Q: The target is a PqqD family peptide modification chaperone from Actinomycetaceae, and the binder is a nanobody. Everything said here about binding, structures and outcomes alike, is computed, not measured.
Target sequence, numbered from its first residue: MYKLAEEVSWNNVEDGAIVLVERSGEYMHLDKATCDFIDHLTNGQTVEQCIRRVAKIYPDENVTQIRMDYSTILQSLLDQRILEVV
Starting nanobody, numbered straight along the chain: QVQLVESGGGLVQAGGSLRLSCAASGRSFRSYDMGWFRQAPGKEREFVAAITSRDGRTYYADSVKGRFTISRDNAKNTVYLQMNSLKPEDTAVYYCAAAPPGLTPISEAVVLYWGQGTQVTVSS

Predicted starting complex, target first:
């Protein structure tokens, strides 16, 4: 279970979002796919459910590679304090 | 673990061109969003260009738009920076950077791996 961290400002743009982590003052750009991932996680979907959804959209992609990518993204979102575990 | 090694730096006259290369070794190069940063003497390191892994979308600092082009060759595990119409203000150490897919490295905060840097010097 995940939620957006406290003190995160979110601004949607054409190609994803610009996020300000107010605690550090850091701006970050997240692509549209990462924004979708965050949206699904914060609305109660599991990481595996998100991976399965992505695999259906891109059936030519290796599922193991998708899992690796999304695991790396998730860890980075936690490290940067964009997401928190509930 | 990813190692990044830059090459292609050197001395060039104003108005000239250089092409920087960044060779990556280690796992899963094609998964990373890649970028270039630069640091002039006495200044903070600044964003130059980035290219995403998923769709190849590119981003540029305003100071280099129209002059620099970032590209990647996933078969060769290499990212390039083509620098045209060089100015003395482009003089800096140029660093290759790797970030998680989908966290575009327009900010150092998302960078996971850095190269050691290559010097670019643009003379009048």
């Amino acid at each position: 279970m995940y939620k957006l961290a406290e003190e995160v400002s979110w601004n949607n743009v054409e190609d994803g979002a610009i996020v300000l982590v107010e605690r550090s003052g850091e701006y970050m750009h997240l692509d549209k796919a990462t924004c979708d991932f965050i949206d699904h996680l914060t609305n109660g979907q599991t990481v595996e459910q998100c991976i399965r959804r992505v695999a259906k959209i891109y059936p030519d992609e290796n599922v193991t590679q998708i899992r690796m990518d999304y695991s790396t993204i998730l860890q980075s979102l936690l490290d940067q304090r964009i997401l928190e575990v509930v | 673990q990813v190692q990044l090694v830059e090459s292609g730096g050197g001395l060039v006259q104003a108005g000239g061109s250089l092409r920087l290369s960044c060779a990556a070794s280690g796992r899963s190069f094609r998964s990373y969003d890649m970028g270039w940063f630069r640091q002039a003497p006495g200044k903070e390191r600044e964003f130059v260009a980035a290219i995403t892994s998923r769709d190849g979308r590119t981003y540029y600092a305003d100071s280099v738009k129209g002059r620099f082009t970032i590209s990647r060759d996933n078969a060769k595990n290499t990212v390039y920076l083509q620098m045209n119409s060089l100015k003395p203000e482009d003089t800096a150490v140029y660093y290759c950077a790797a970030a998680p897919p989908g966290l575009t490295p327009i900010s150092e905060a998302v960078v996971l791996y850095w190269g050691q840097g290559t010097q670019v010097t643009v003379s009048s």
Take G102S + T104Y first, two swaps in CDR3. How does the variant compare with the parent sequence?

A: It is predicted to be strongly deleterious, so the parent sequence stays. In the parent, the backbone of Gly102 hydrogen-bonds with the backbone of target Asp31 and also bonds to target Thr34, while Thr104 pairs backbone to backbone with target His29 and packs on it. With both swaps, neither residue has a reliably predicted position. Added bulk at two close-fitting sites may be the problem, but the pair can't be split.

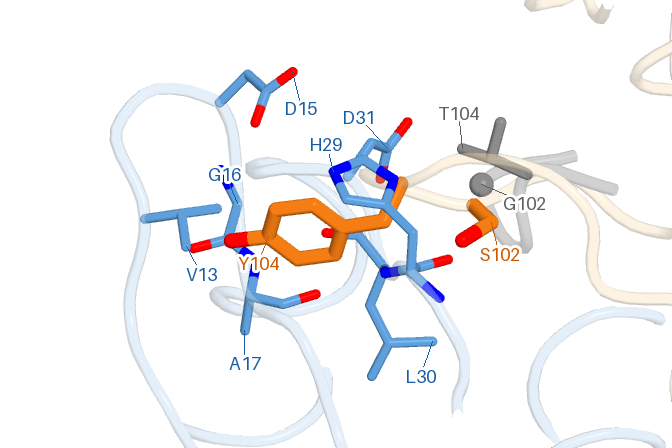
G102S + T104Y laid onto the earlier pose, with the old side chains gray, the new ones orange and target residues, including His29 and Asp31, blue. Each close-up shows one of several predicted models, with close polar atoms joined by dashes; the discussion ignores those that don't recur across predictions.

Q: What about S28G + L112Y, one swap in CDR1 and one late in CDR3?

A: This variant is predicted to be deleterious. Both parent side chains sit at the edge of the interface, Ser28 just reaching target Gln65 and Leu112 just reaching target Thr72. Neither new residue is placed with confidence, and such minor contacts don't explain the loss or show which swap causes it.

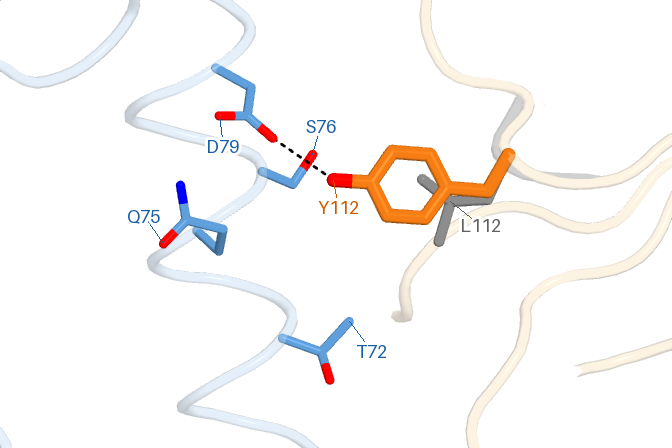
L112Y beside target residues Thr72, Gln75, Ser76 and Asp79.

Q: And P100L + A109Y, at either end of the CDR3 stretch that faces the target?

A: Deleterious again, by prediction. Pro100 packs on Thr72 of a target helix. Ala109 packs on target Glu26, and its backbone hydrogen-bonds to target Gln80. The model no longer settles on a position for either residue. Tyrosine is far larger than alanine, which may crowd that site, though leucine could equally be at fault.

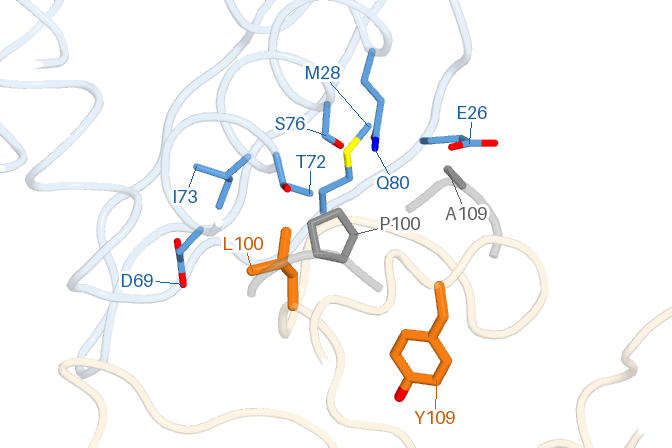
P100L + A109Y near target residues Glu26, Asp69, Thr72 and Gln80.

Q: Now CDR2. What does R54M do, trading a positive side chain for a neutral one?

A: It is expected to be strongly deleterious. Arg54 forms a salt bridge with target Asp31 and packs on both Asp31 and Ala33. Methionine can pack but carries no charge, so it can't replace the salt bridge, and that is the likely reason the predicted placement becomes unreliable.

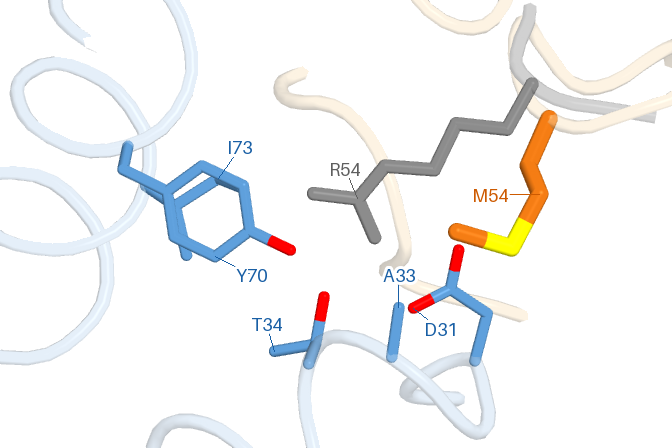
R54M laid onto the earlier pose, near target residues Asp31, Ala33 and Tyr70.

Q: Next is R27K + G102N, which joins a CDR1 swap to one in CDR3.

A: The prediction is strongly deleterious. Arg27 has no steady contact with the target in the parent sequence, whereas Gly102 holds its backbone bonds to target Asp31 and Thr34. Neither replacement is confidently placed. Asparagine's added side chain may disturb those bonds, but this variant alone can't assign the blame.

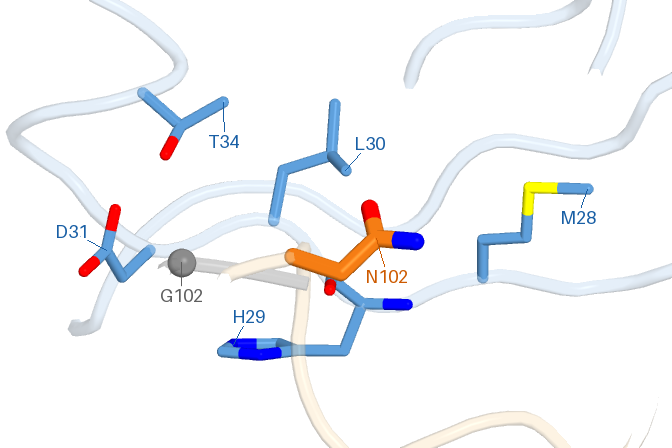
G102N, from the variant R27K + G102N, laid onto the earlier pose near target residues His29, Asp31 and Thr34.

Q: Back at position 54, what about R54K, which keeps the positive charge?

A: It is still predicted to be deleterious, though less severely than methionine. Lysine could in principle pair with target Asp31, yet its position isn't reliably predicted. Charge alone seems not to be enough here; arginine's larger charged group may suit the site better.

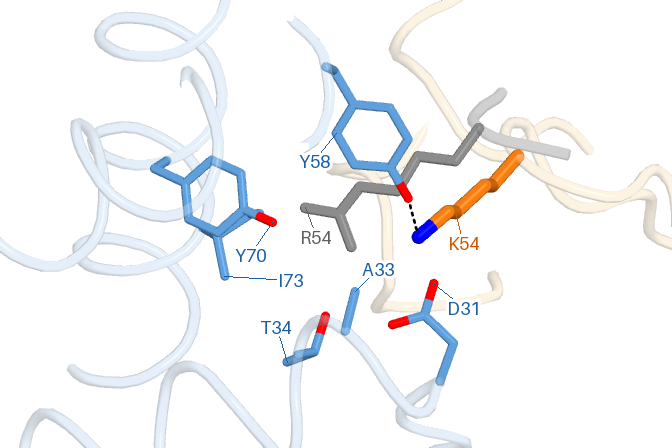
R54K near target residues Asp31, Ala33, Tyr58 and Tyr70.

Q: And G102N by itself?

A: Strongly deleterious, according to the prediction. This isolates the swap: asparagine at 102 is enough to do the damage, whatever R27K adds. The backbone bonds to target Asp31 and Thr34 can no longer be counted on. Any side chain here takes up room that glycine leaves empty, a plausible reason for the loss.

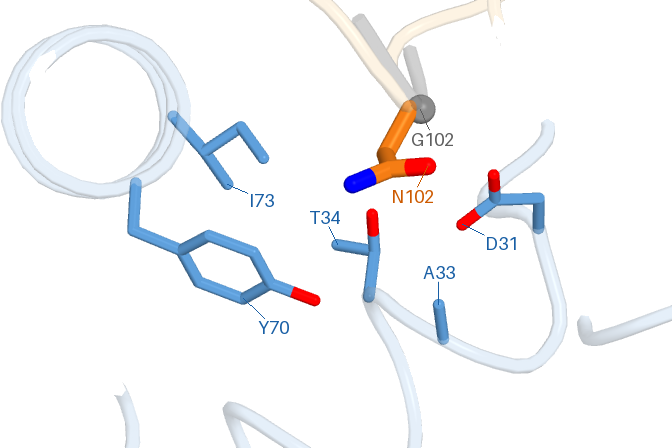
G102N laid onto the earlier pose, near target residues Asp31, Ala33 and Thr34.

Q: What happens with S31H + A109S, in CDR1 and CDR3?

A: This variant is predicted to be beneficial, and both swaps are carried into the parent sequence. Ser31 made no steady contact; His31 hydrogen-bonds to target Asp69 and packs on Asp69 and Gln65. Ser109 hydrogen-bonds to target Ser76, in place of alanine's packing on Glu26 and its backbone bond to Gln80. The whole pose also shifts, with Arg54 now pairing with target Glu61 and Tyr59 losing its bond to Asp15. Histidine's larger, polar ring may help by reaching the target, but the two swaps aren't separated.

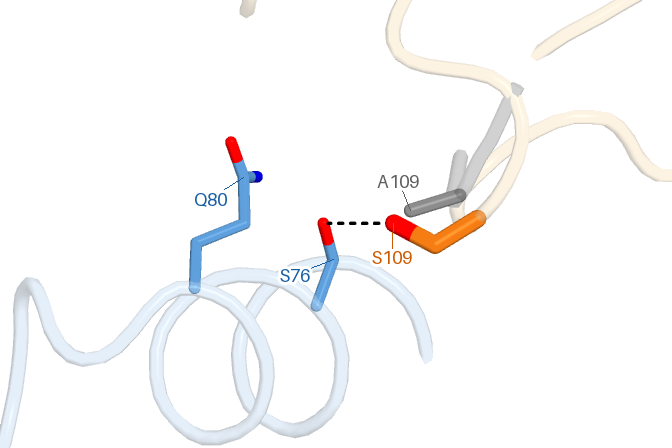
A109S, with the old binder laid onto the new pose, near target residues Ser76 and Gln80.

Q: From that parent, how does G102Y + V110R fare?

A: It is predicted to be strongly deleterious. Gly102 still holds its backbone bonds to target Asp31 and Thr34, and Val110 now packs on target Thr72. Neither new residue has a dependable position. Tyrosine's bulk at 102 is a likely contributor, in line with G102N, but the arginine's share is unknown.

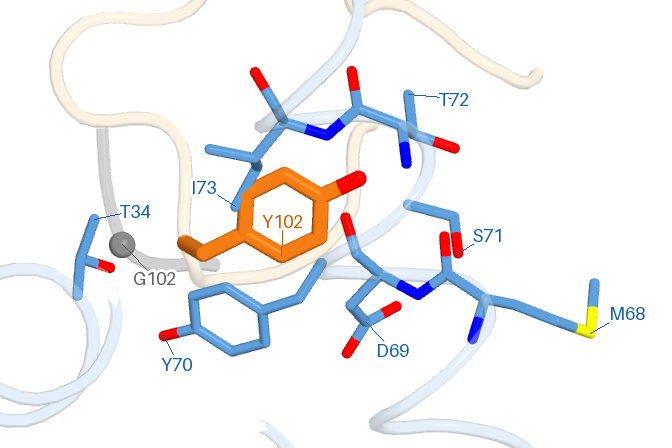
G102Y, from the variant G102Y + V110R, laid onto the earlier pose near target residues Thr34, Asp69 and Thr72.

Q: And V110P alone?

A: The prediction is strongly beneficial, and Pro110 joins the parent sequence. The pose shifts again: residue 110 leaves target Thr72 and packs on Met28, in a target strand. Tyr59 regains its hydrogen bond to Asp15, and Pro101 packs on Asp69, while Arg54 gives up its salt bridge with Glu61. Proline's nonpolar surface suits Met28, but valine is nonpolar too, so the contacts don't fully explain the size of the gain.

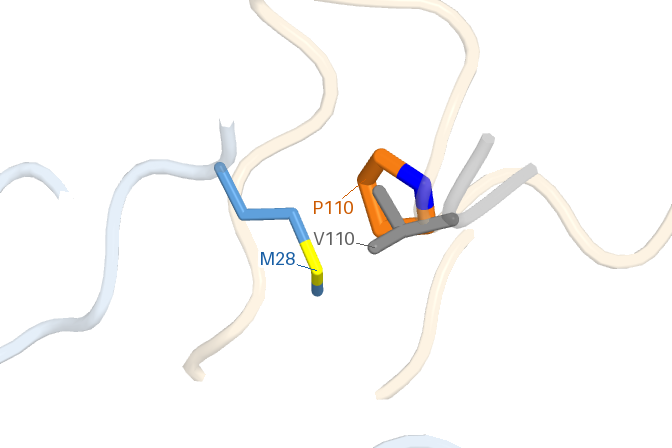
V110P, with the old binder laid onto the new pose, near target residue Met28.

Q: What about P100Y in CDR3?

A: It is predicted to be strongly deleterious. Pro100 packs on target Thr72 and Ile73, and with tyrosine there the predicted arrangement is no longer trustworthy. The ring may simply be too large for the space proline fills.

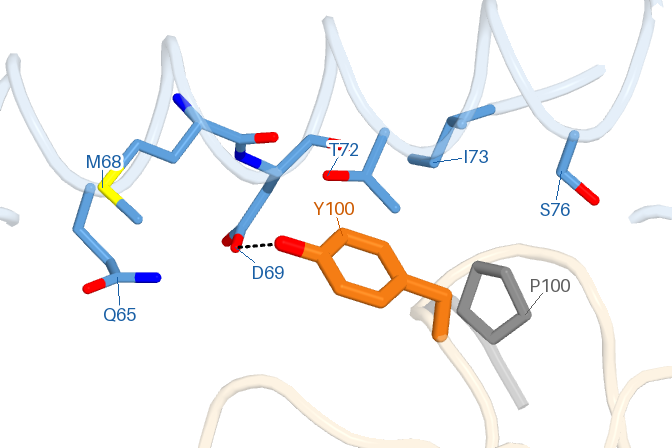
P100Y near target residues Asp69, Thr72 and Ile73.

Q: And P101Y, one residue along?

A: Strongly deleterious as well, by prediction, although the new side chain does find a place. Tyr101 keeps the packing on target Asp69 but loses Ile73, and nearby Ser107 stops packing on target Tyr27. Tyrosine's size may disturb the neighbouring loop, at a cost its one remaining contact doesn't cover.

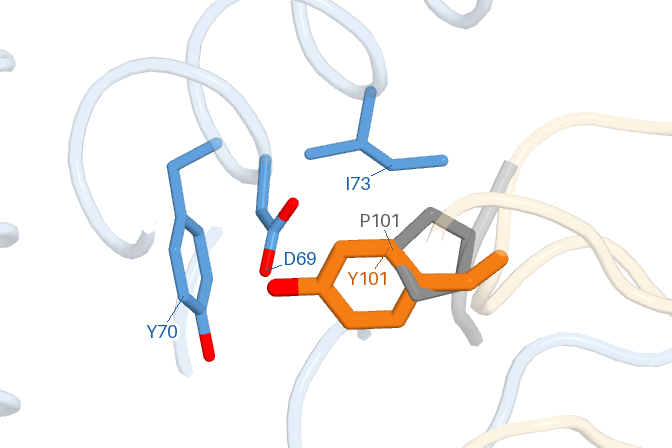
P101Y near target residues Asp69, Tyr70 and Ile73.

Q: What does T104I do?

A: It is predicted to be beneficial, and Ile104 is carried forward. The backbone pairing with target His29 survives. Threonine's further hydrogen bond to His29 goes, but isoleucine packs on both His29 and Asp31. Tyr59 also packs on His29, and the backbone of Gly102 again bonds to Thr34. The larger nonpolar side chain probably gains more by covering the surface than the lost bond was worth.

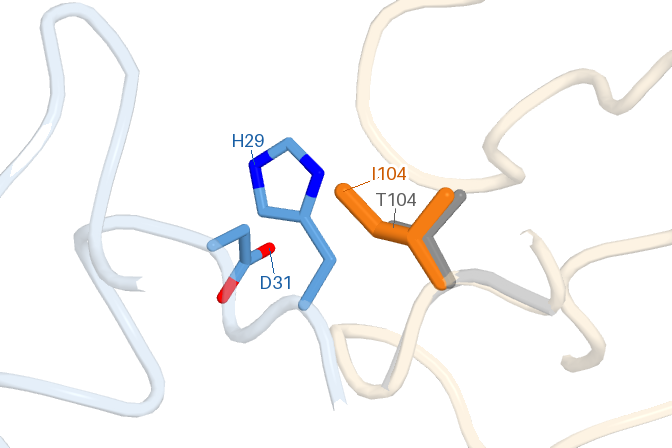
T104I near target residues His29 and Asp31.

Q: Next, G102S + L103I?

A: This one is predicted to be strongly deleterious. Gly102 has its usual backbone bonds to target Asp31 and Thr34, and Leu103 packs on Met28 and Ile73. Both replacements lack a reliable position. Leucine and isoleucine are similar in size and polarity, so the serine is the likelier culprit, though the pair leaves that open.

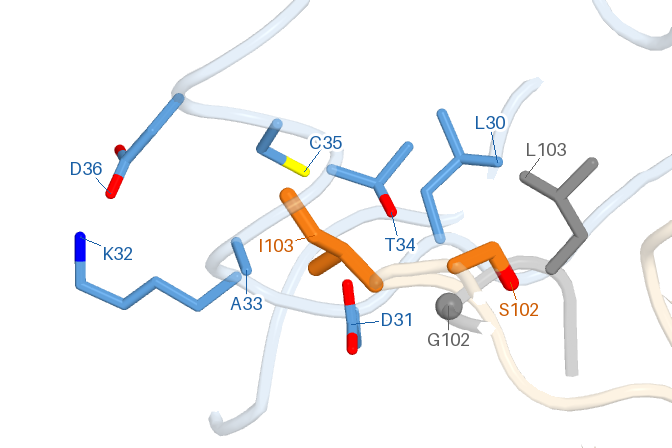
G102S + L103I laid onto the earlier pose, near target residues Leu30, Asp31, Ala33 and Thr34.

Q: And L103F?

A: Here the prediction is neutral, so leucine stays. Phe103 keeps Met28 and Ile73 and adds target Leu30, Ser76 and Leu77. Against that, Arg54 loses a hydrogen bond to Tyr70, and the backbone of Gly102 loses its bond to Thr34. The larger ring's extra packing may be offset by those losses.

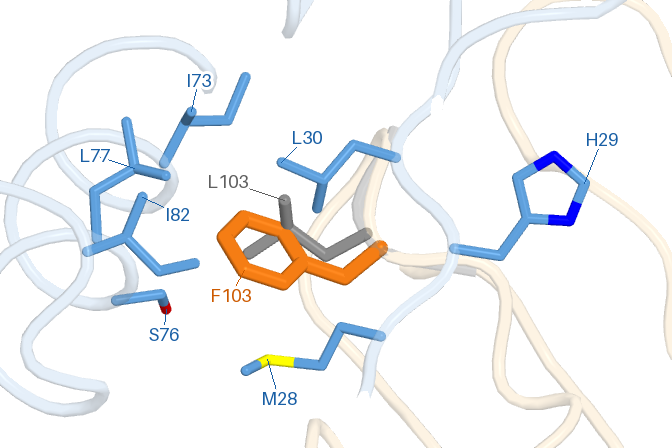
L103F near target residues Met28, Leu30, Ile73 and Leu77.

Q: Now I104K, which puts a positive charge at 104?

A: It is predicted to be strongly deleterious, even though Lys104 forms a new salt bridge with target Asp15 and still packs on His29 and Asp31. The pose shifts, and the backbone pairing with His29 disappears. Arg54 loses Tyr70, and Tyr59 no longer packs on Asp15 or His29. One new charge pair apparently doesn't repay so many losses.

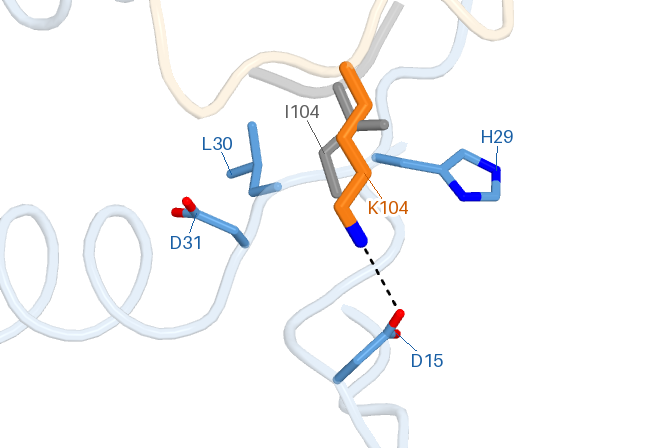
I104K near target residues Asp15, His29 and Asp31.

Q: What about P101I?

A: It is predicted to be beneficial, and Ile101 enters the parent sequence. Residue 101 itself packs on target Asp69 just as before. The visible gains are in CDR1, where Arg27 forms a salt bridge with Asp69 and a hydrogen bond to Gln65, and Arg30 forms a salt bridge with Glu61. Those opposite-charge pairs may account for the improvement, though how the swap brings them about isn't clear.

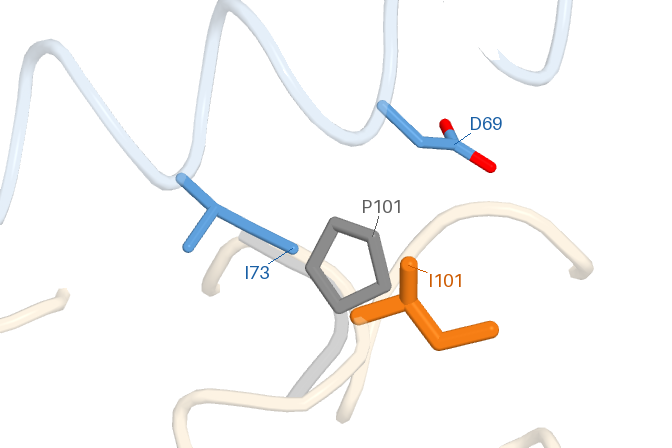
P101I near target residues Asp69 and Ile73.

Q: And S107N?

A: The effect is predicted to be neutral, and serine is kept. Both side chains hydrogen-bond to the backbone of target Tyr27 and pack on that residue. Arg54 also gains packing on Ala33, with no clear benefit. Two small polar side chains doing the same job would fit this result.

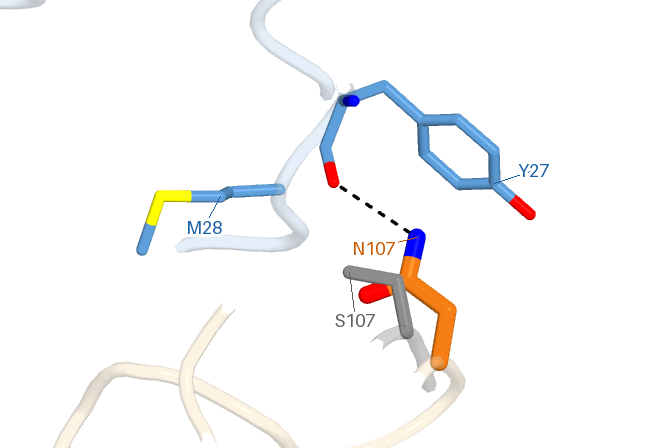
S107N near target residues Tyr27 and Met28.

Q: What does Y59V do in CDR2?

A: It is predicted to be deleterious. Tyr59 hydrogen-bonds to target Asp15 and packs on Asp15 and His29, whereas Val59 makes no steady contact. Valine is smaller and has no polar group, so it can replace neither the bond nor the reach of the ring.

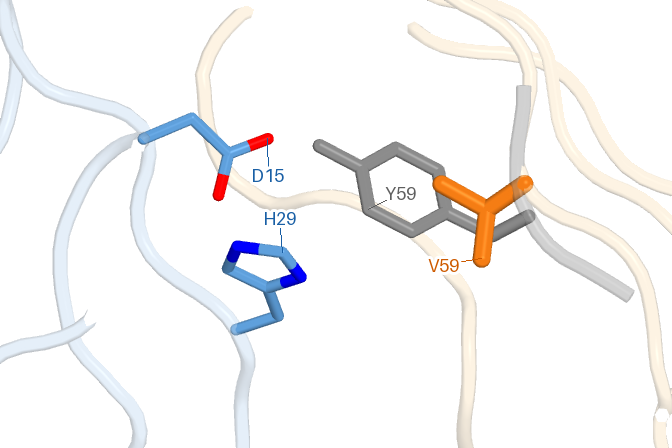
Y59V near target residues Asp15 and His29.

Q: Which design is the overall best, then?

A: The parent sequence as it stands after P101I. It differs from the start by S31H + P101I + T104I + A109S + V110P and is predicted to be strongly beneficial relative to it.
Best design: QVQLVESGGGLVQAGGSLRLSCAASGRSFRHYDMGWFRQAPGKEREFVAAITSRDGRTYYADSVKGRFTISRDNAKNTVYLQMNSLKPEDTAVYYCAAAPIGLIPISESPVLYWGQGTQVTVSS

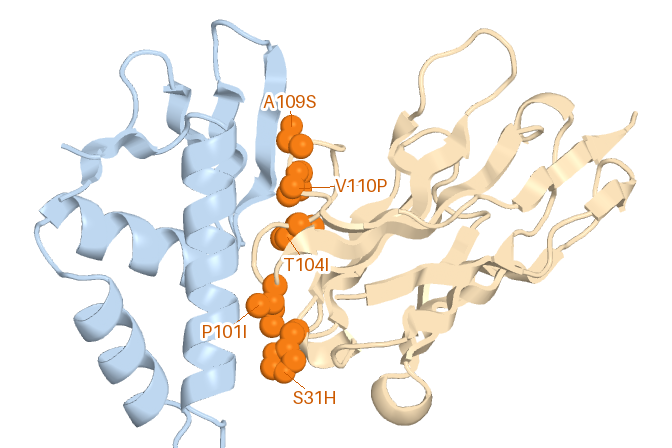
The whole final complex, with the target pale blue, the binder pale orange and the side chains that differ from the start as orange spheres.

Q: So what does this target want from a binder?

A: The predictions favor a CDR3 that pairs with the target's strand through its backbone, flanked by positive side chains that meet its acidic residues.

Position 102 is best left as glycine. Asparagine fails there on its own, and serine and tyrosine fail in company. Position 104 favors a nonpolar, medium-sized side chain: isoleucine improves on threonine, while lysine costs the pairing with His29. Tyrosine was tried there only alongside G102S, so its own effect is unknown.

Nearby, position 103 accepts leucine or phenylalanine against Met28 and Ile73, and 107 accepts serine or asparagine at Tyr27. Proline suits 110, beside Met28. Position 100 also favors proline over tyrosine, and 101 favors isoleucine over proline, with tyrosine a poor choice at both.

In CDR2, arginine at 54 outdoes both lysine and methionine, and Tyr59 earns its place at Asp15 and His29. Arg57 forms a salt bridge with Asp15 but was never varied. In CDR1, Arg27, Arg30 and His31 face Gln65, Asp69 and Glu61. His31 was tested only together with Ser109, so the credit belongs to the pair.

What to avoid is bulk at 102, tyrosine at 100 or 101, and trading away several settled contacts for one new salt bridge.